# Side-chain swaps in a minibinder against a CinA domain

The binder covers a surface formed by the N-terminal helix and neighbouring loops of a CinA C-terminal domain-containing protein from unclassified Nitrosomonadales. Acidic side chains lie there beside nonpolar ones.

Target: MYSNDLELLVENLGAQCLLNSYHLVIAESCTGGMICSAITQISGSSQWFTQGFITYSDQSKIDLLGVSEGSLKSYGAVSQQVANEMACGALRRSQGSLSLSITGIAGPSGGTKTKPVGTVFFSVCDKKGMLFEHEAHFEGTRKEIREKGLLFALNSLLKLTL

Starting binder, 91 residues: MTKEELKEALKEILKMSPEELEEFIKLELGEKDPEKKKILKNLKRAANVVAYARELGFTNEEVEESAEYFVEHGDMMKTFLFVKKILEEKQ

Predicted structure:
């Protein structure tokens, strides 16, 4: 089941979560709740989606998801290490059984030479452990980068639950 | 699109091979008319239900029943819950 339409994509993800008895939890930073919003747009999503965390500041990543202060200092908030900790933390701090995290630089400012604007990290975790780690480099405006992050997150979840 | 029209289109969808279904679901026509976009989306949803049920190993009768459930109720999550019930009864 594959689709480029956002509503169809969410519906297909829901079908896979229902089939596998997954309860999805999302930890967002740069997307600001766009993933959770897309999911909850679909009637009946409460059957397979349990909660989202919008951990926009470093402190909220610590407080809500238990992200290590050491990891934030050593790798920064936009890093695979922090994305991994966000996904695992979301799973531990919820009733969910499958989690996805996203953290990145949507711009137009905030980029560096090693992590330019458009650098976005993803992680997916279930009760057995880490399923997926990914560093993406999206091009475009702040809006386009956030939208590409949304679509990549949903497509990755769909592929991992097939 | 009325329920009757969607039921008629379902007859054609049920005849499609797995490859034809996949191609139809992925088809991007660039349609700009909001009403025609809604119609195409519902046709793709019906095709998705057919493809999904077939991938789960449903009989032709079960595939048709699942797709007809979508046509009657117009709700994908309710339809997928219905499909899950059929699957659980088969176990």
């Amino acid at each position: 089941m594959y689709s480029n339409d956002l509503e169809l994509l969410v519906e297909n993800l829901g079908a896979q979560c229902l089939l596998n008895s997954y309860h999805l939890v999302i930890a967002e930073s740069c997307t600001g709740g766009m993933i959770c919003s897309a999911i909850t747009q679909i009637s009946g999503s409460s059957q397979w989606f349990t909660q989202g965390f919008i951990t926009y500041s470093d402190q909220s990543k610590i407080d809500l998801l238990g992200v290590s202060e050491g990891s934030l200092k050593s790798y920064g908030a936009v890093s695979q290490q922090v994305a991994n900790e966000m996904a695992c933390g979301a799973l531990r701090r919820s009733q969910g059984s499958l989690s996805l995290s996203i953290t990145g630089i949507a711009g137009p400012s905030g980029g560096t030479k090693t992590k330019p604007v458009g650098t976005v990290f993803f992680s997916v975790c279930d009760k057995k452990g880490m399923l997926f780690e990914h560093e993406a480099h999206f091009e475009g405006t702040r809006k386009e980068i956030r939208e590409k992050g949304l679509l990549f997150a949903l497509n990755s979840l769909l592929k991992l639950t097939l | 699109m009325t329920k009757e029209e969607l039921k008629e289109a379902l007859k054609e969808i049920l005849k499609m091979s797995p490859e034809e279904l996949e191609e139809f679901i992925k088809l991007e026509l660039g349609e700009k008319d909001p009403e025609k976009k809604k119609i195409l989306k519902n046709l793709k949803r019906a095709a998705n239900v057919v493809a999904y049920a077939r991938e789960l190993g449903f009989t032709n009768e079960e595939v048709e029943e699942s797709a007809e459930y979508f046509v009657e109720h117009g709700d994908m999550m309710k339809t997928f819950l219905f499909v899950k019930k059929i699957l659980e009864e088969k176990q």

All structures and binding effects here are computed predictions, not measurements. Each mutant carries one swap in the binder and is compared with the incumbent, the best design so far.

## E28D

What does shortening this acidic loop residue do?

Result: Predicted binding is essentially unchanged, and the starting design stays. E28 hydrogen-bonds to target N4, whereas D28 holds no lasting contact, and binder F80 also loses touch with target E11. These contacts seem dispensable here.

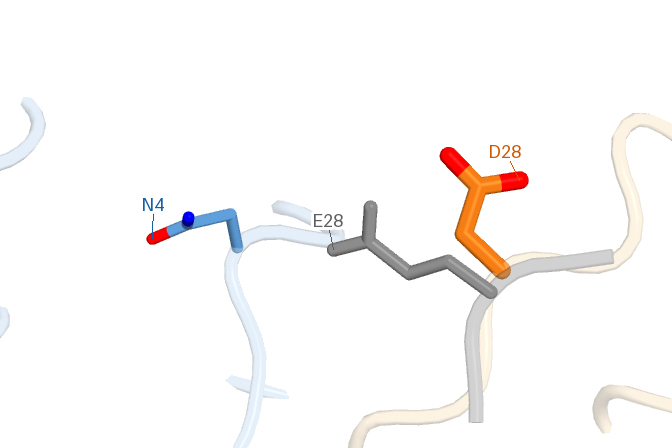
E28D beside target N4, with the old side chain gray, the new one orange and target residues blue. Dashes in these pictures mark polar contacts in a single prediction; the description keeps to bonds found in a majority of the models.

## F80R

Can arginine replace an aromatic ring in helix 5?

Result: The mutant is predicted to bind worse. F80 rests against target E11 and A15, and a charge probably suits alanine's methyl group poorly. The mutant cannot be placed reliably, so this remains an inference.

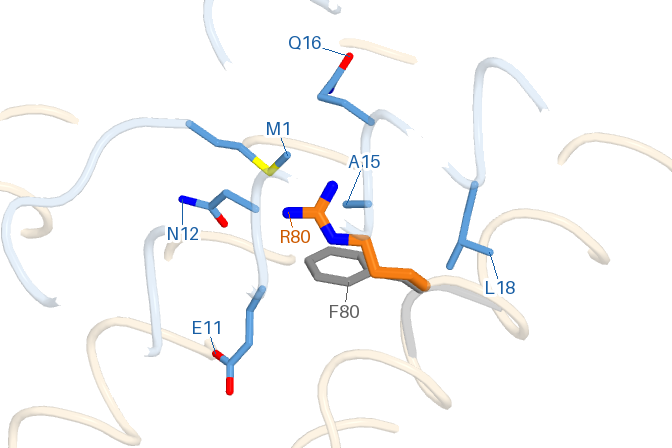
F80R laid onto the earlier complex, near target E11, N12, A15 and L18.

## L6F

How does a larger hydrophobic residue in helix 1 fare?

Result: It is predicted to bind better, and L6F becomes the incumbent. Neither side chain keeps contact with the target, so contacts do not explain the gain. Altered packing within the binder is one possibility.

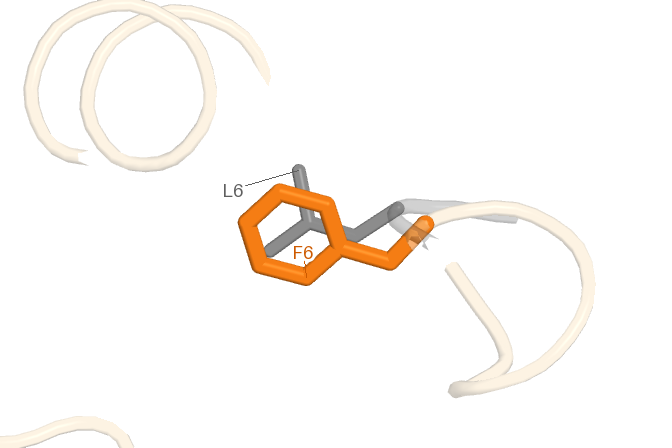
L6F, with no target residue near enough to draw.

## E22R

What follows a charge reversal in helix 2?

Result: Predicted binding is reduced. E22 has no persistent target contact and the mutant's placement is uncertain, leaving the loss unexplained.

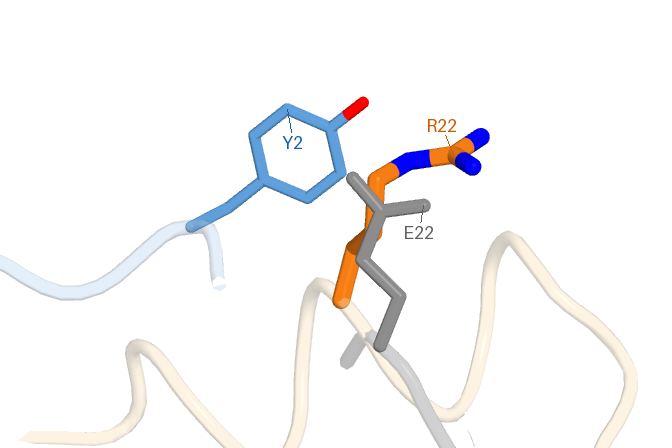
E22R with target Y2.

## E28Y

How does an aromatic residue compare in the loop?

Result: The mutant scores below the incumbent. With F6 present, E28 only grazes target N4 and D5. Tyrosine may fit this polar edge less well, though no dependable arrangement emerges.

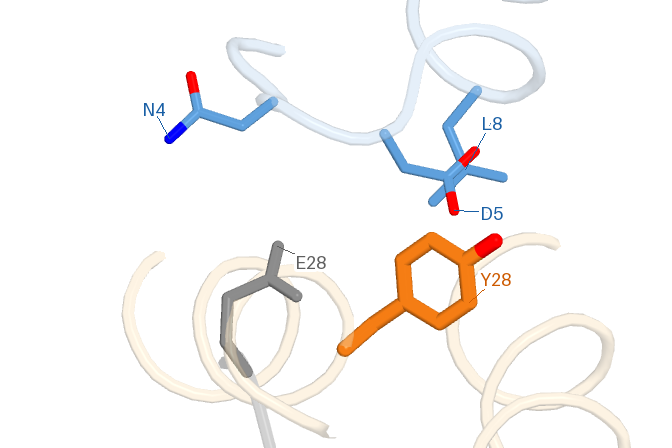
E28Y laid onto the earlier complex, near target N4, D5 and L8.

## L87N

What happens when this helix 5 leucine turns polar?

Result: Predicted binding is about the same, and L87 stays. Both residues merely brush target L19, suggesting a peripheral position. Added contacts of binder M77 with target W48 and binder L81 with target Q47 bring no clear benefit.

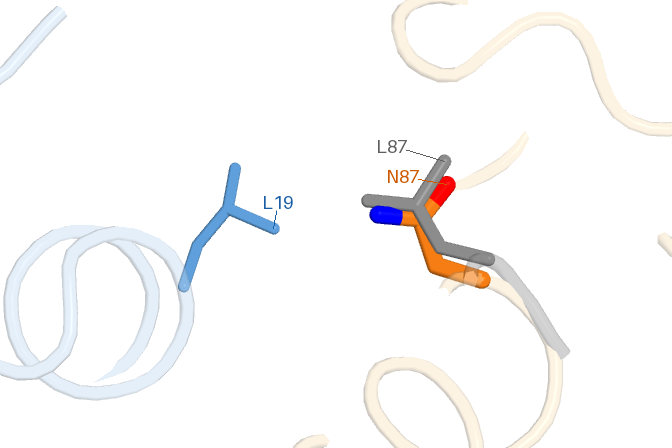
L87N beside target L19.

## N48D

What does an acid in place of this helix 3 amide do?

Result: It is expected to reduce affinity sharply. N48 lightly touches target L8 and N12. A charge might be costly to bury beside leucine on an already acidic surface, but the mutant's position is unresolved.

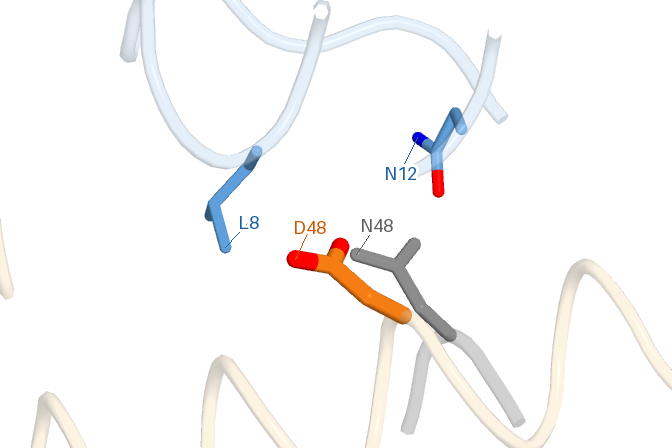
N48D laid onto the earlier complex, near target L8 and N12.

## E28M

Does a flexible, nonpolar side chain suit the loop?

Result: The mutant is predicted to bind far worse, with no trustworthy placement. Methionine gives up glutamate's polar end near target N4 and D5, but such faint contacts hardly explain so large a drop.

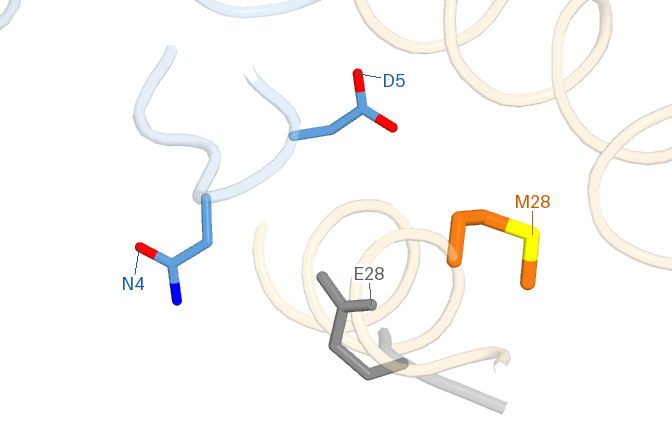
E28M laid onto the earlier complex, near target N4 and D5.

## R45E

What follows a charge reversal in helix 3?

Result: Predicted binding is greatly reduced. R45 forms salt bridges with target E7 and E11. Glutamate would presumably turn that attraction into repulsion, although the mutant's own contacts are uncertain.

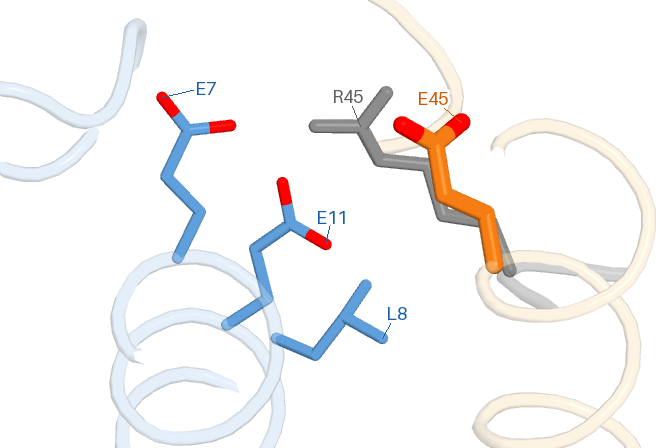
R45E laid onto the earlier complex, near target E7, L8 and E11.

## K44D

Can a short acid replace the neighbouring lysine?

Result: The mutant scores far below the incumbent and cannot be docked with confidence. K44 lies against target L8. Aspartate lacks lysine's long hydrocarbon stem and probably adds an unwelcome charge near the target's acids.

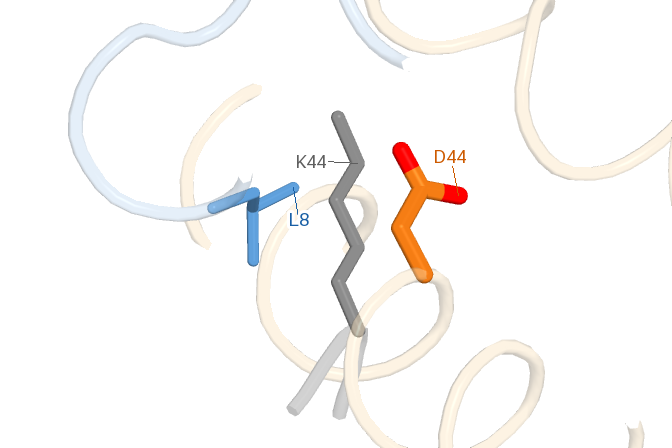
K44D beside target L8.

## K44R

What if the same position changes shape but stays positive?

Result: The swap is expected to reduce affinity, though less than aspartate. Charge alone seems insufficient: arginine's broad tip may fit less well beside target L8. Its actual placement is doubtful.

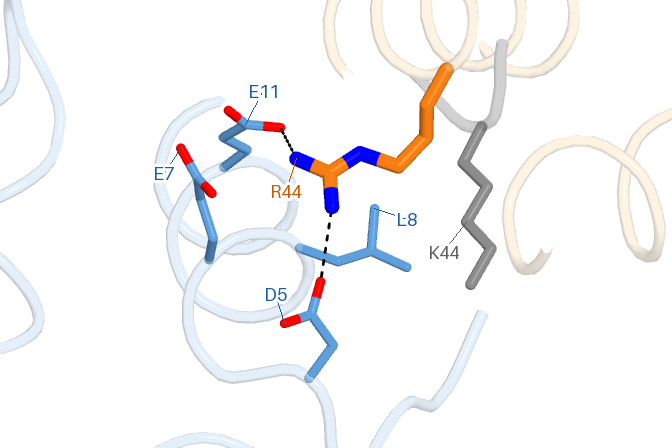
K44R with target D5, E7, L8 and E11.

## E28D with F6 present

How does the shorter acid fare in the current incumbent?

Result: This time it is predicted to bind worse, and the modelled complex is unreliable. The slight contacts of E28 with target N4 and D5 offer little explanation. A swap's effect can apparently depend on the surrounding sequence.

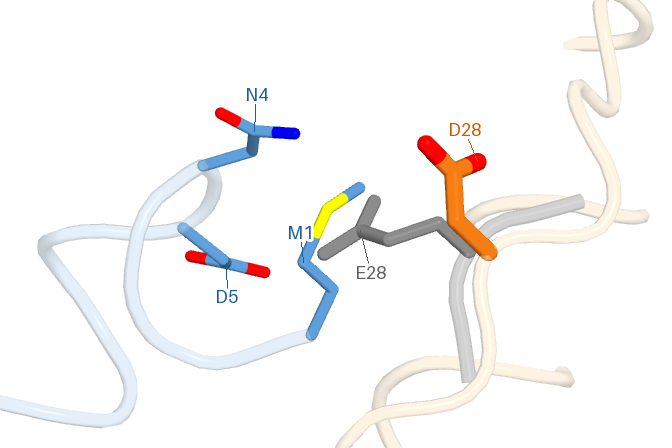
E28D with target M1, N4 and D5.

## M77Q

Can a polar residue of similar length replace this helix 5 methionine?

Result: Predicted binding is reduced. M77 nestles against target E11 and G44, where glycine allows close approach. An amide may be harder to bury there, but no firm structure confirms this.

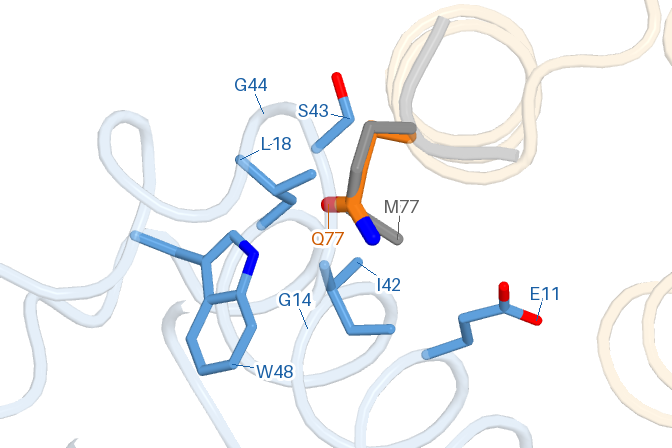
M77Q with target E11, G14, I42, G44 and W48.

## M76Q

What does the same swap do one position earlier?

Result: The mutant is predicted to bind much worse. M76 leans on target E11, plausibly shielding its hydrocarbon portion. Glutamine may do that poorly, though its position cannot be established.

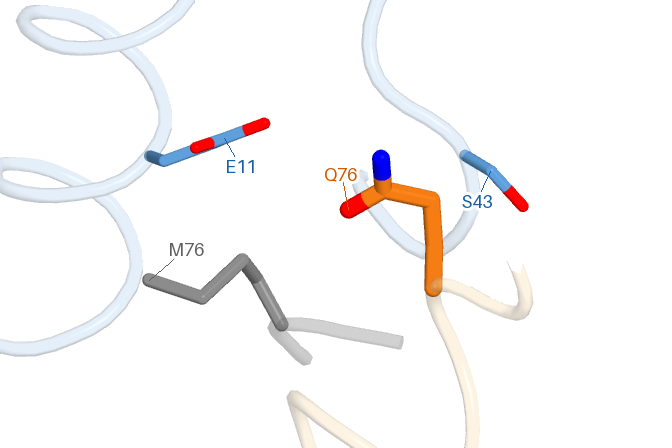
M76Q laid onto the earlier complex, near target E11 and S43.

## K41R

Are lysine and arginine interchangeable at this helix 3 site?

Result: The mutant scores below the incumbent. K41 forms salt bridges with target D5 and E7. Arginine keeps the charge, so geometry may be responsible, but the model is too uncertain to tell.

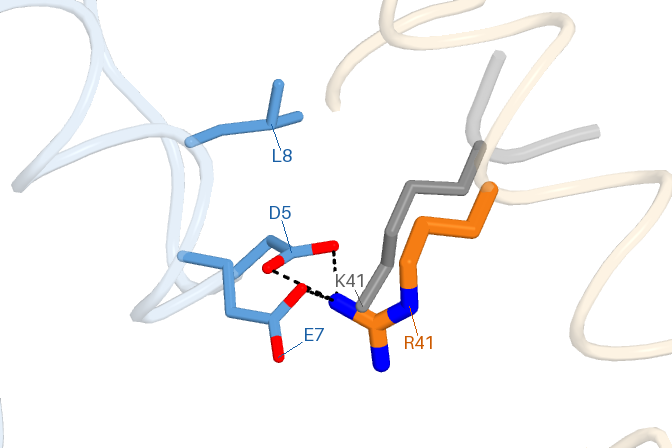
K41R with target D5, E7 and L8.

## N48I

How does a branched hydrophobic residue fare at position 48?

Result: It is expected to enhance affinity greatly, and L6F/N48I becomes the incumbent. Like asparagine, I48 only skims target L8 and N12, and it now brushes target M1 too. Binder K41 gains contact with target L8, while binder Y52 gains hydrogen bonds to the backbone and side chain of target N12. Isoleucine may help its neighbours settle, and a preference for nonpolar character would also fit the N48D outcome.

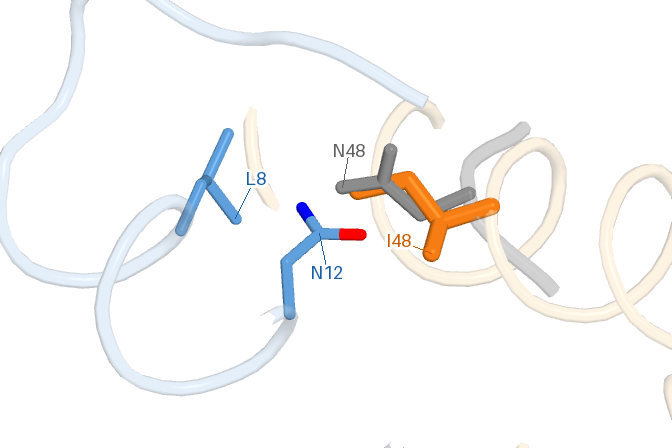
N48I beside target L8 and N12.

## Y52N

Can a small amide stand in for this helix 3 tyrosine?

Result: Predicted binding is reduced. Y52 lies across target M1, A15, Q16 and L19 and hydrogen-bonds to N12 and Q16. N52 keeps only the bond to Q16, and binder L81 loses contact with target Q47. The ring's breadth and reach probably matter.

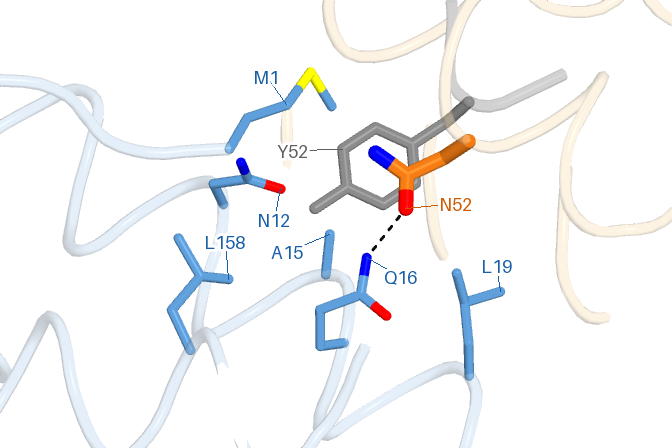
Y52N with target M1, N12, A15, Q16 and L19.

## M76R

What about a positive charge at position 76?

Result: The mutant is predicted to bind far worse, with no credible placement. Although M76 touches acidic target E11, arginine fares badly, as glutamine does. Together they suggest that the site needs nonpolar contact.

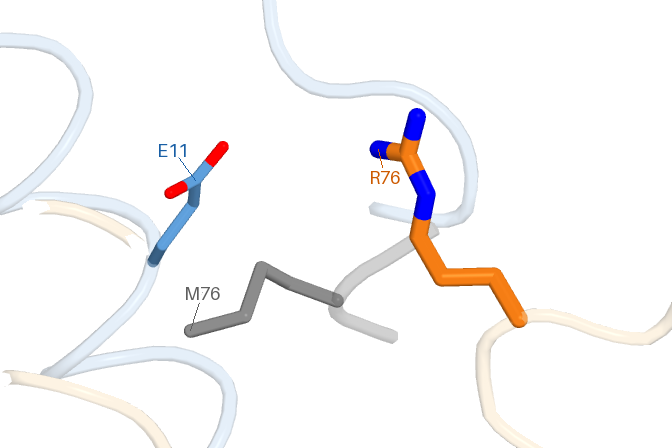
M76R laid onto the earlier complex, near target E11.

## The final design

The best design is L6F/N48I. It is predicted to bind far better than the start, and its interface is modelled with confidence.

Final binder: MTKEEFKEALKEILKMSPEELEEFIKLELGEKDPEKKKILKNLKRAAIVVAYARELGFTNEEVEESAEYFVEHGDMMKTFLFVKKILEEKQ

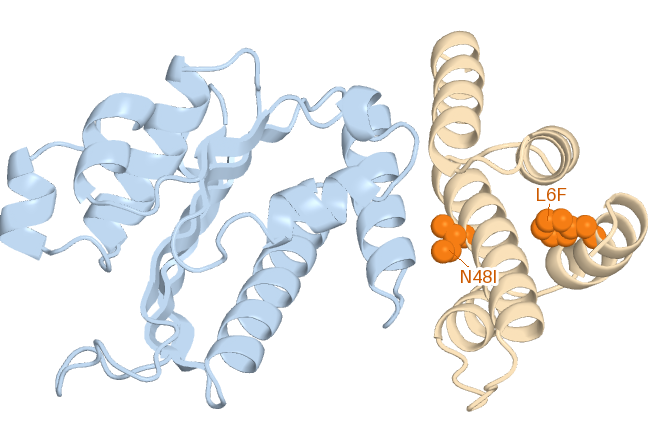
The final complex, with the target pale blue, the binder pale orange and the L6F/N48I side chains as orange spheres.

## What this target wants

The predictions favor a binder that meets the target with helices 3 and 5. On helix 3, K41 and R45 supply positive charge for target D5, E7 and E11, while K44 rests on target L8. Lysine is preferred to arginine at 41 and 44. Position 48 favors nonpolar isoleucine, and position 52 favors tyrosine, which combines a broad surface with hydrogen bonds to target N12 and Q16.

On helix 5, the predictions favor nonpolar side chains: M76 against target E11, M77 against E11, G14, G44 and W48, and F80 against A15. Binder L81 and K84 also contact target L18, but are untested. Outside these helices, F6 is favored for unclear reasons, and E22 and E28 are best retained.

The swaps to avoid are acids at binder positions 44, 45 and 48, polar or charged replacements at 76, 77 and 80, and a small amide at 52. A nearby target acid is not reason enough to introduce arginine.